Side-chain swaps in a minibinder against an archaeal universal stress protein

The target is a universal stress protein from Archaea.

Target sequence: MYKRILIATDGSEKSKAAAKEGMELAKALGAQVIALNVVNEVVIASAVRQLGSDRKDVEARLKAAGEKAVEELKSMGASAGVNIDTVVRIGAPATAIIDTAGAEKADLIVVGSHGESGATKLLIGSVAQKVLYWATIPVLVVR

Starting binder sequence: NITEIIDKIAGMLVEILSSTKDSKTQSNINEMQSLIGDVEEDPDGAEERIEEMKEKASELPAEYAKKLSSLLDELEEAVKEAKKNQ

Co-folded model of the target and the binder:
Amino acid sequence: MYKRILIATDGSEKSKAAAKEGMELAKALGAQVIALNVVNEVVIASAVRQLGSDRKDVEARLKAAGEKAVEELKSMGASAGVNIDTVVRIGAPATAIIDTAGAEKADLIVVGSHGESGATKLLIGSVAQKVLYWATIPVLVVR
Amino acid sequence: NITEIIDKIAGMLVEILSSTKDSKTQSNINEMQSLIGDVEEDPDGAEERIEEMKEKASELPAEYAKKLSSLLDELEEAVKEAKKNQ
């Protein structure tokens, strides 16, 4: 069924919960996992404008946070018996997710949703909406 | 304007992320960074994203929460004003 699963994380607790669901699926299927964090280039640009800092410095700080996020998933996977490779990219999140899925030959993309507090409405973030619209492989959106 | 407020929020989020080792604070900052990107991408859903960011900001240590909540209040007002002019 699925053999290579791309799990996108932004490092939030909600995305970790989504990643856990994806890892359980990967374990059940004997699939490999690629954990991806995308550093949003728009957020980099906004922070550079505000701080007046060297862009390379802002990039390094945000990449370090992204690397920590995917390494945390790798550790969770190792504890669960799931092989996880980690990737950090800078770019537009939905595009980077799609491009990385292609480059890694993933056959499933797992993303979390940015839902509202409470249970009354599913709020799918713009990244998840774009991934659903553009992807040519199955997408699992975890609430 | 909305862009200037977003820049202030983005800059503050990077500074907090660089100064903290607390994993809960890091997680809240990461989520708010995702949400601030969504505010620009989906103006119709911006108020809901801002409210979610305010909830996350209230969970931060007090030294960060007050300043960030103030900027988020400014952003919310700016978004509401922009919608009235459409």

All statements about binding here rest on predicted structures, so contacts and outcomes alike are computed, not measured.

Round 1 makes the swap A10F in the starting binder, which serves as the reference until a design surpasses it. Ala10, on the binder's first helix, rests against target Ser46 and Ala47. Carrying A10F, the binder is predicted to bind about as well as the reference. The ring lies against target Val43 and Ser46, while contacts elsewhere come and go, so gains and losses may cancel. Ala10 stays.

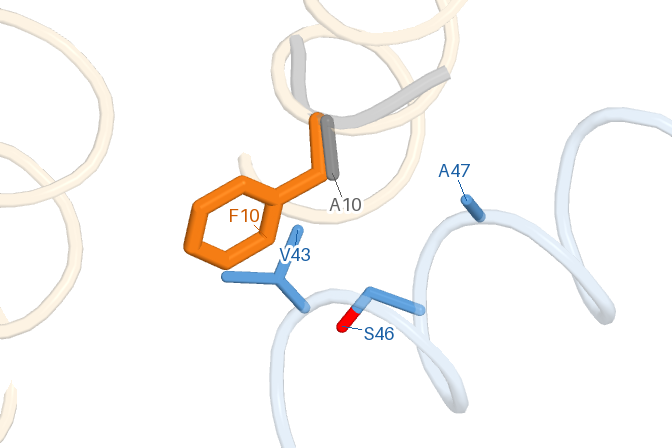
A10F with target Val43, Ser46 and Ala47, showing the old side chain in gray, the new one in orange and target residues in blue. The close-ups each come from a single predicted structure, whose polar contacts are dashed; the text follows the consensus of the predictions, so the two can differ.

Round 2 tries G11F on the first helix, where the glycine only grazes target Ala47, Gln50 and Leu51. When it comes to G11F, predicted binding gets worse. The phenylalanine meets target Gln50 and Leu51, but binder Val14 and Glu15 both lose their hold on that leucine, and Val14 also leaves target Ala47. The ring probably crowds out its neighbours, and the swap is dropped.

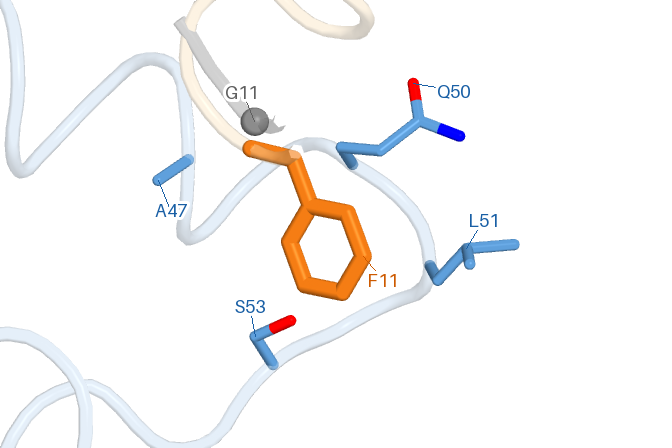
G11F beside target Ala47, Gln50, Leu51 and Ser53.

Round 3 tests E15F, replacing a first-helix glutamate that leans on target Leu51. After E15F, the binder is expected to show a large loss in affinity relative to the reference. The complex cannot be modelled reliably, so no contacts explain the loss. A hydrophobic neighbour on the target is evidently no guarantee that an aromatic ring will fit. Glu15 stays.

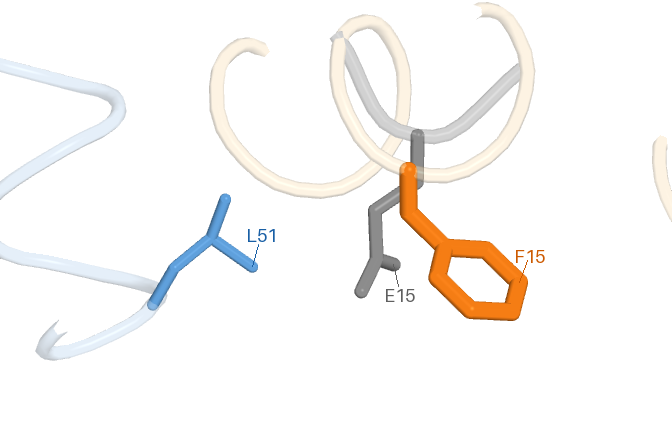
E15F with target Leu51.

Round 4 brings L17Y to the far end of the first helix, where the leucine touches target Ala65. It would seem that L17Y leaves predicted affinity about where it was. Tyrosine keeps the same partner, while binder Val14 loses contact with target Ala47. The larger side chain appears to add nothing useful, and the reference is unchanged.

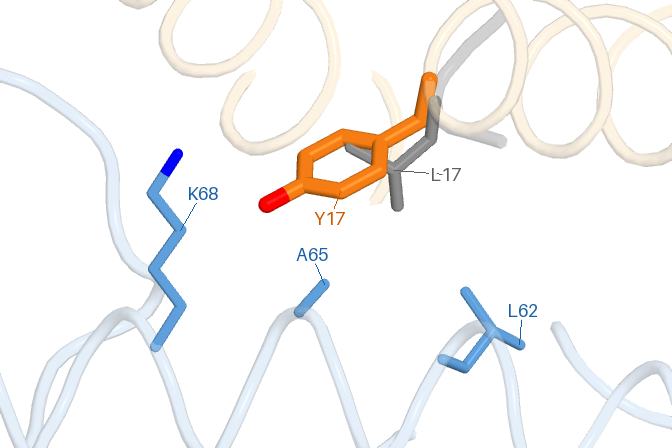
L17Y near target Leu62, Ala65 and Lys68.

Round 5 makes E41D on the second helix, where the glutamate lies against target Ser126 and forms a salt bridge with target Lys130. For E41D, computed binding remains about level with the reference. The shorter aspartate keeps the salt bridge, and binder Asp38 takes over the packing against target Ser126. Either acid seems able to supply the charge, and Glu41 is retained.

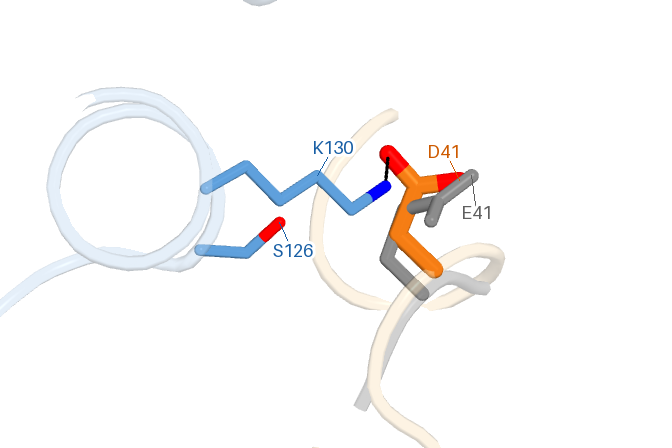
E41D with target Ser126 and Lys130.

Round 6 tries L17D at the first-helix leucine that meets target Ala65. Carrying L17D, the binder is impaired in predicted binding relative to the reference. No dependable arrangement of the complex emerges. One plausible reason is that a carboxylate gives up water beside a nonpolar alanine and gets no polar partner in return. The swap is discarded.

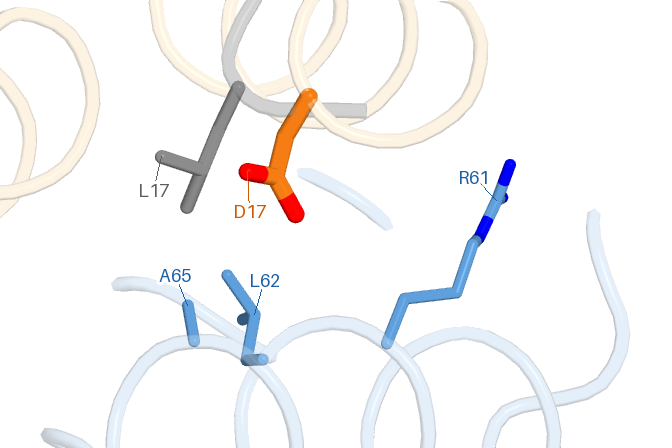
L17D near target Arg61, Leu62 and Ala65.

Round 7 tests E52M on the third helix, where the glutamate makes only glancing contact with target Lys14, His114 and Gly115. With E52M, modelled binding to the target gets better. Methionine is similarly peripheral, brushing target Lys14, His114 and Ser117, so the contacts do not explain the gain. An uncharged side chain may simply be easier to accommodate at this edge. The E52M design becomes the reference.

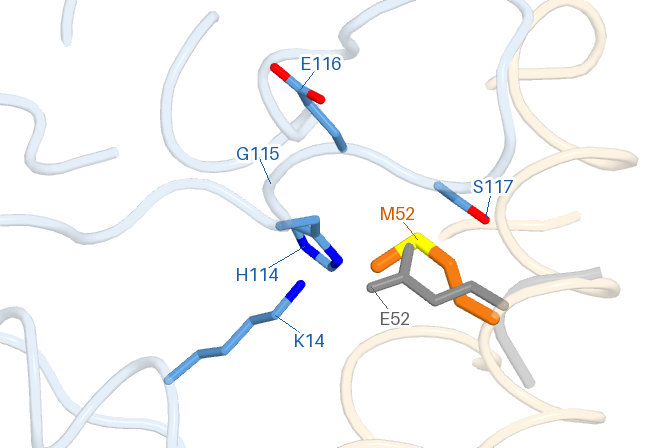
E52M with target Lys14 and the stretch from His114 to Ser117.

Round 8 makes Q33I on the second helix, where the glutamine just reaches target Val43 and Leu62. After Q33I, the binder shows a predicted gain in affinity over the reference. Isoleucine settles against target Val43, although binder Ala10 loses contact with target Ala47. A branched hydrocarbon probably suits this nonpolar patch better than a polar amide does. The reference now carries both E52M and Q33I.

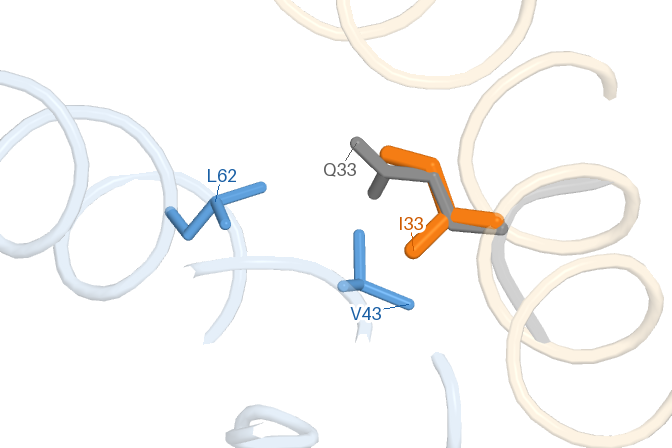
Q33I beside target Val43 and Leu62.

Round 9 tries E31F, at a second-helix glutamate that touches Ser12 in a target loop. E31F appears to leave computed affinity much where it was. The ring keeps that contact and adds target His114, but reaching another residue on these polar loops seems to bring no net benefit. Glu31 stays.

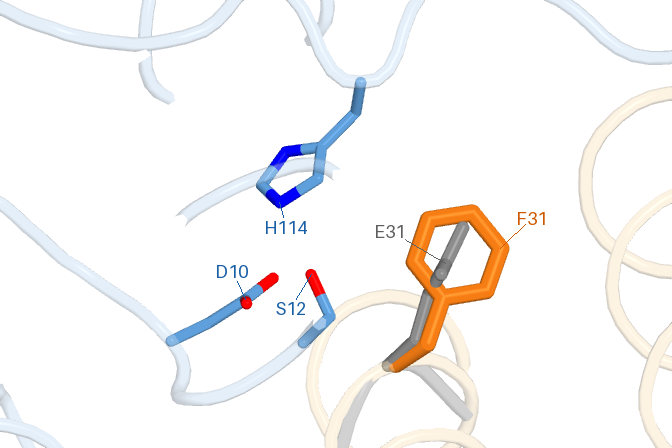
E31F with target Asp10, Ser12 and His114.

Round 10 tests D38L on the second helix, where the aspartate hydrogen-bonds to target Ser126. For D38L, predicted binding is essentially unchanged from the reference. Leucine rests against target Val127, and binder Asp42 comes into contact with target Ser126. The new packing may roughly repay the lost hydrogen bond. The swap is not carried forward.

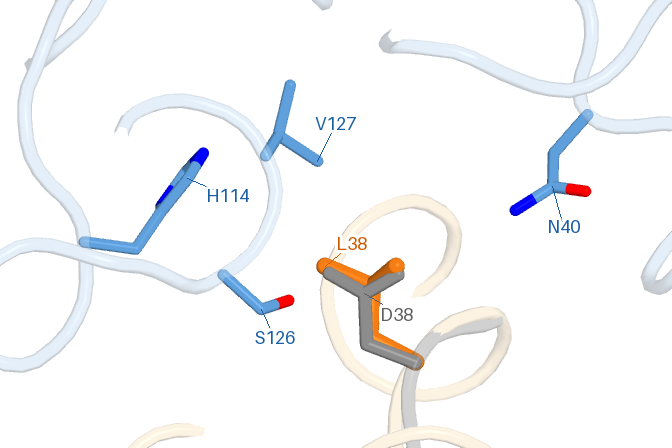
D38L among target Asn40, His114, Ser126 and Val127.

Round 11 makes D7R on the first helix. Binder Asp7 sits against target Ser46 and Arg49, with a hydrogen bond to the serine and a salt bridge to the arginine. Carrying D7R, the binder is predicted to bind far more weakly than the reference. The new arginine touches both residues but makes neither polar interaction, and it puts a positive charge close to target Arg49. Turning attraction into repulsion is the likely cause, and Asp7 stays.

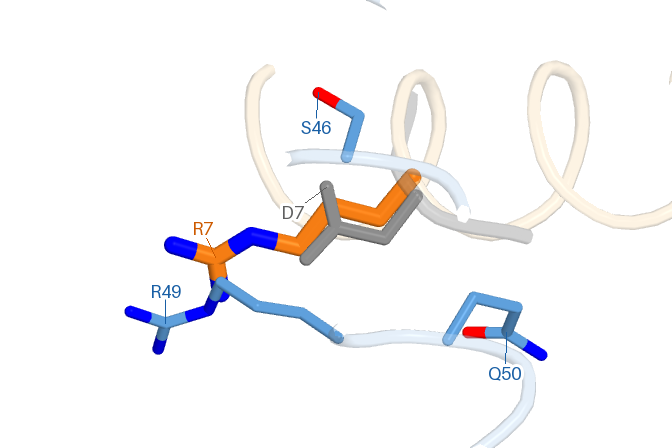
D7R with target Ser46, Arg49 and Gln50.

Round 12 combines D7H and N30T. Binder Asp7 is bonded to target Ser46 and Arg49, while Asn30, on the binder's second helix, touches target Gly11. When it comes to this pair, predicted binding gets much worse. Both new residues keep the old neighbours, and binder Ser18 gains contact with target Arg61, but histidine forms neither the hydrogen bond nor the salt bridge. That loss is a plausible cause, though a contribution from N30T cannot be excluded. Neither swap is kept.

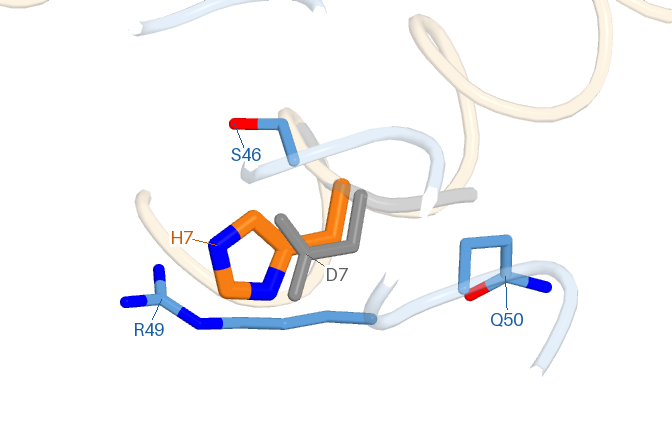
D7H beside target Ser46, Arg49 and Gln50.

Round 13 tries E51F, at a third-helix glutamate with no lasting contact with the target. After E51F, the binder is expected to roughly match the reference in affinity. The ring reaches target Ser117, but a small polar residue probably offers it little hydrophobic surface to bury. Glu51 is retained.

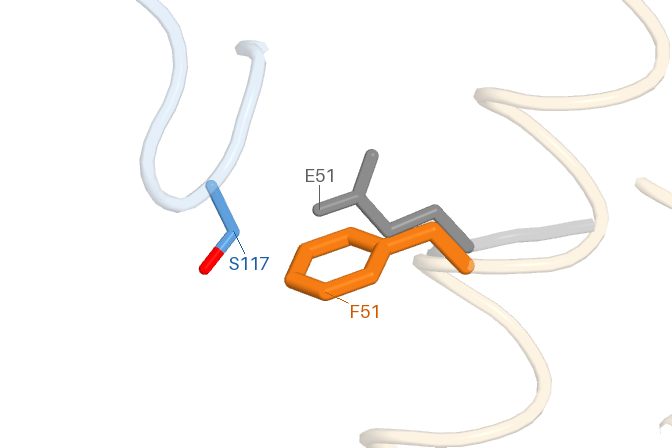
E51F with target Ser117.

Round 14 tests D7S, again at the first-helix aspartate that pairs with target Ser46 and Arg49. It would seem that D7S leaves predicted affinity lower. Serine touches target Arg49 but makes neither of the aspartate's bonds. Elsewhere, binder Glu4 forms its own salt bridge to that arginine, and binder Ala10 and Glu48 pick up target Ala47 and Lys121, respectively. The substitute bridge and the absence of repulsion may explain why the loss is milder than with D7R. Asp7 stays.

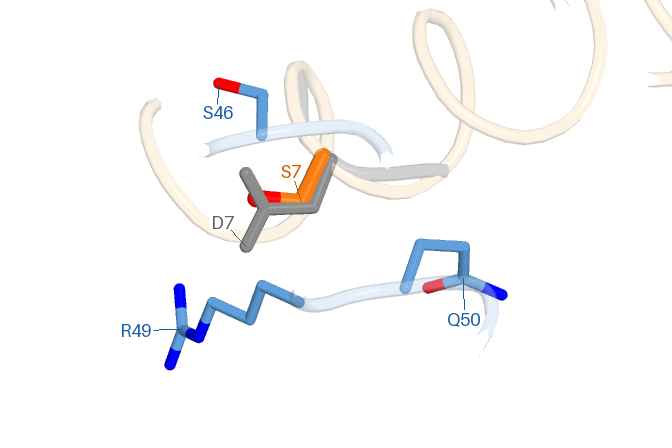
D7S near target Ser46, Arg49 and Gln50.

Round 15 pairs L17V with G45N. Binder Leu17 touches target Ala65 from the first helix, and Gly45 lies in a binder loop without a regular target partner. For these swaps together, computed binding improves on the reference. Valine keeps the contact with target Ala65, and the asparagine still has no settled partner. Binder Ala10 regains target Ala47, binder Ser18 meets target Arg61, and binder Ser27 gains a hydrogen bond to target Glu13. The smaller valine may let the helices seat better, or the asparagine may alter the loop, but the effects cannot be separated. Both swaps enter the reference.

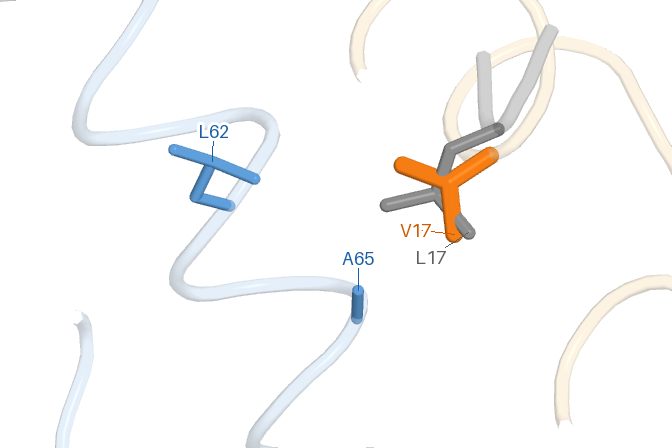
L17V with target Leu62 and Ala65.

Round 16 makes L35P within the second helix, where the leucine lies against target His114. Carrying L35P, the binder is severely impaired in predicted binding compared with the reference. Proline does not hold that contact, and neighbouring binder Ser34 loses its hydrogen bonds to target Asp10 and His114. Proline lacks the backbone amide hydrogen that a helix relies on, so it probably distorts this segment. Leu35 stays.

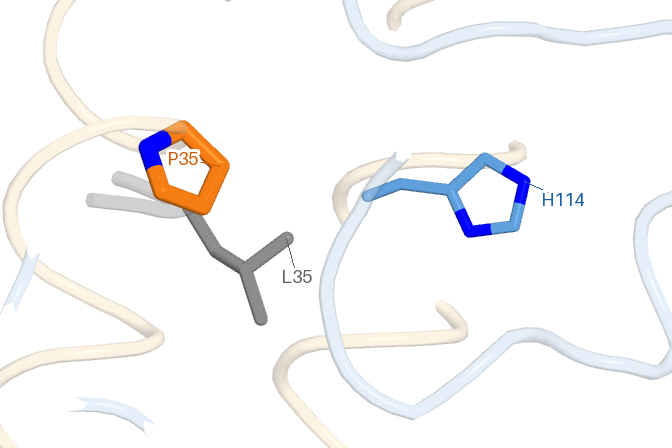
L35P beside target His114.

Round 17 tries V17F, at the first-helix valine now resting on target Ala65. With V17F, modelled binding gets worse. The ring spreads over target Ala64, Ala65 and Lys68, but binder Val14 loses target Ala47, and binder Ile33 moves from target Val43 to Leu62. Binder Ser18 trades packing for a hydrogen bond with target Arg61. The bulk seems to disturb the fit of the valine design; tyrosine's even result in round 4 was against leucine, in a different background. Val17 is retained.

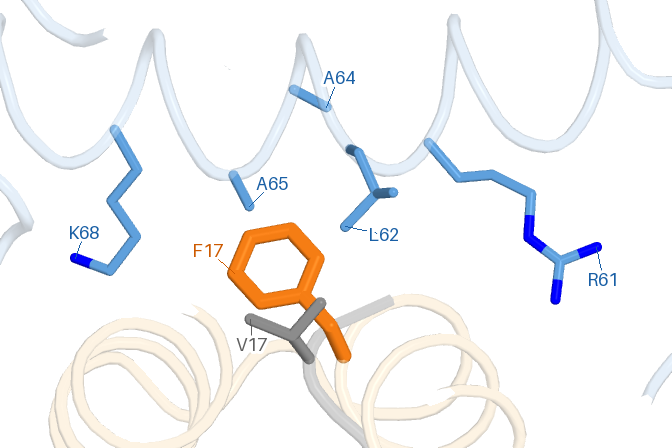
V17F among target Arg61, Leu62, Ala64, Ala65 and Lys68.

Round 18 tests E48S on the third helix, where the glutamate leans on target Leu123. After E48S, predicted affinity is about on a par with the reference. Serine gives up that contact and only skims target Thr120, which suggests that the original packing contributes little. The swap is not adopted.

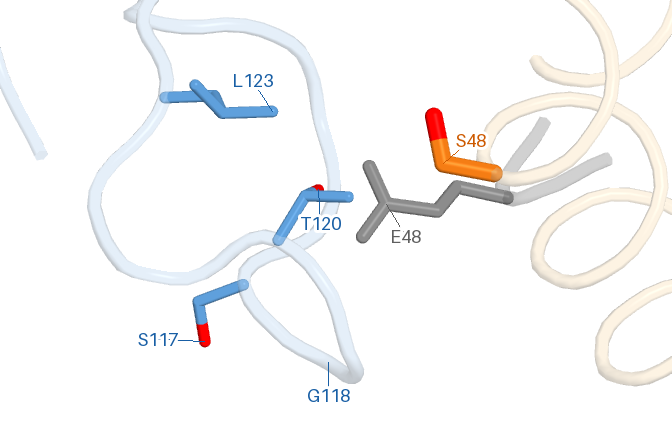
E48S with target Ser117, Gly118, Thr120 and Leu123.

Round 19 combines I6L and E48D. Binder Ile6, on the first helix, lightly brushes target Ser46, and binder Glu48 touches target Leu123. The pair appears to leave computed affinity about where it was. The new leucine has no consistent target contact, and the aspartate meets target Ser117. Binder Arg49 takes up the contact with target Leu123, while binder Ser34 loses its hydrogen bond to target His114. These shifts may offset one another, and neither swap is kept.

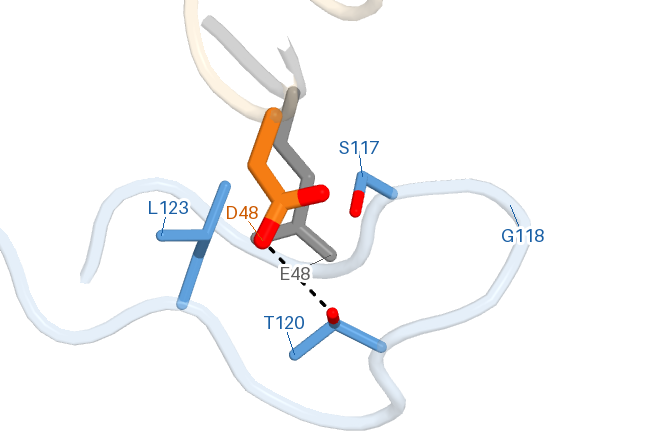
E48D near target Ser117, Gly118, Thr120 and Leu123.

The best design overall is the reference set in round 15, carrying L17V, Q33I, G45N and E52M. It is predicted to bind far better than the starting binder, and its interface is modelled with confidence.

Final binder sequence: NITEIIDKIAGMLVEIVSSTKDSKTQSNINEMISLIGDVEEDPDNAEERIEMMKEKASELPAEYAKKLSSLLDELEEAVKEAKKNQ

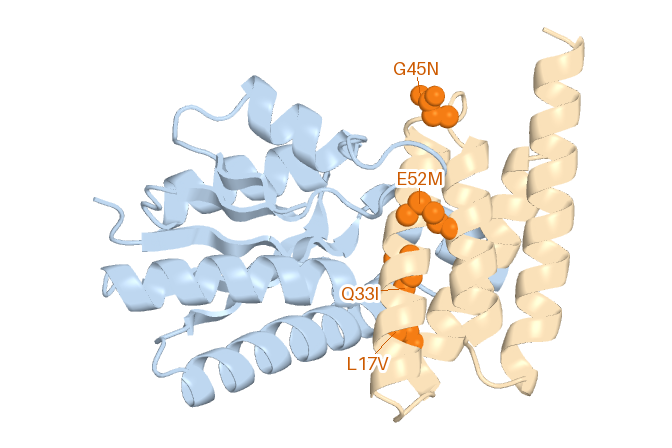
The whole final complex, with the target in pale blue, the binder in pale orange and the side chains that differ from the start as orange spheres.

Against this target, the predictions favor an acidic anchor beside compact packing on the binder's first helix. Binder Asp7 pairs with target Ser46 and Arg49, and every design that replaces it fares worse. Binder Ala10, Gly11, Val14 and Glu15 fit around target Ala47 and Leu51, where phenylalanine brings no gain at position 10 and is unfavorable at 11 and especially 15. Binder position 17, facing target Ala65, suits a modest nonpolar residue, although valine's advantage over leucine is seen only together with Asn45.

On the second helix, the predictions favor hydrophobic Ile33 against target Val43, and an unbroken helix that presents binder Ser34 and Leu35 to the target loops bearing Asp10 and His114. Either acid serves at binder position 41, opposite target Lys130. On the third helix, methionine is preferred to glutamate at position 52, for reasons the contacts leave open. Binder positions 31, 38, 48 and 51 accept the swaps tried without gain. The changes to avoid are loss or reversal of the charge at binder position 7, an acid at 17, proline at 35, and large rings that win contacts at their neighbours' expense.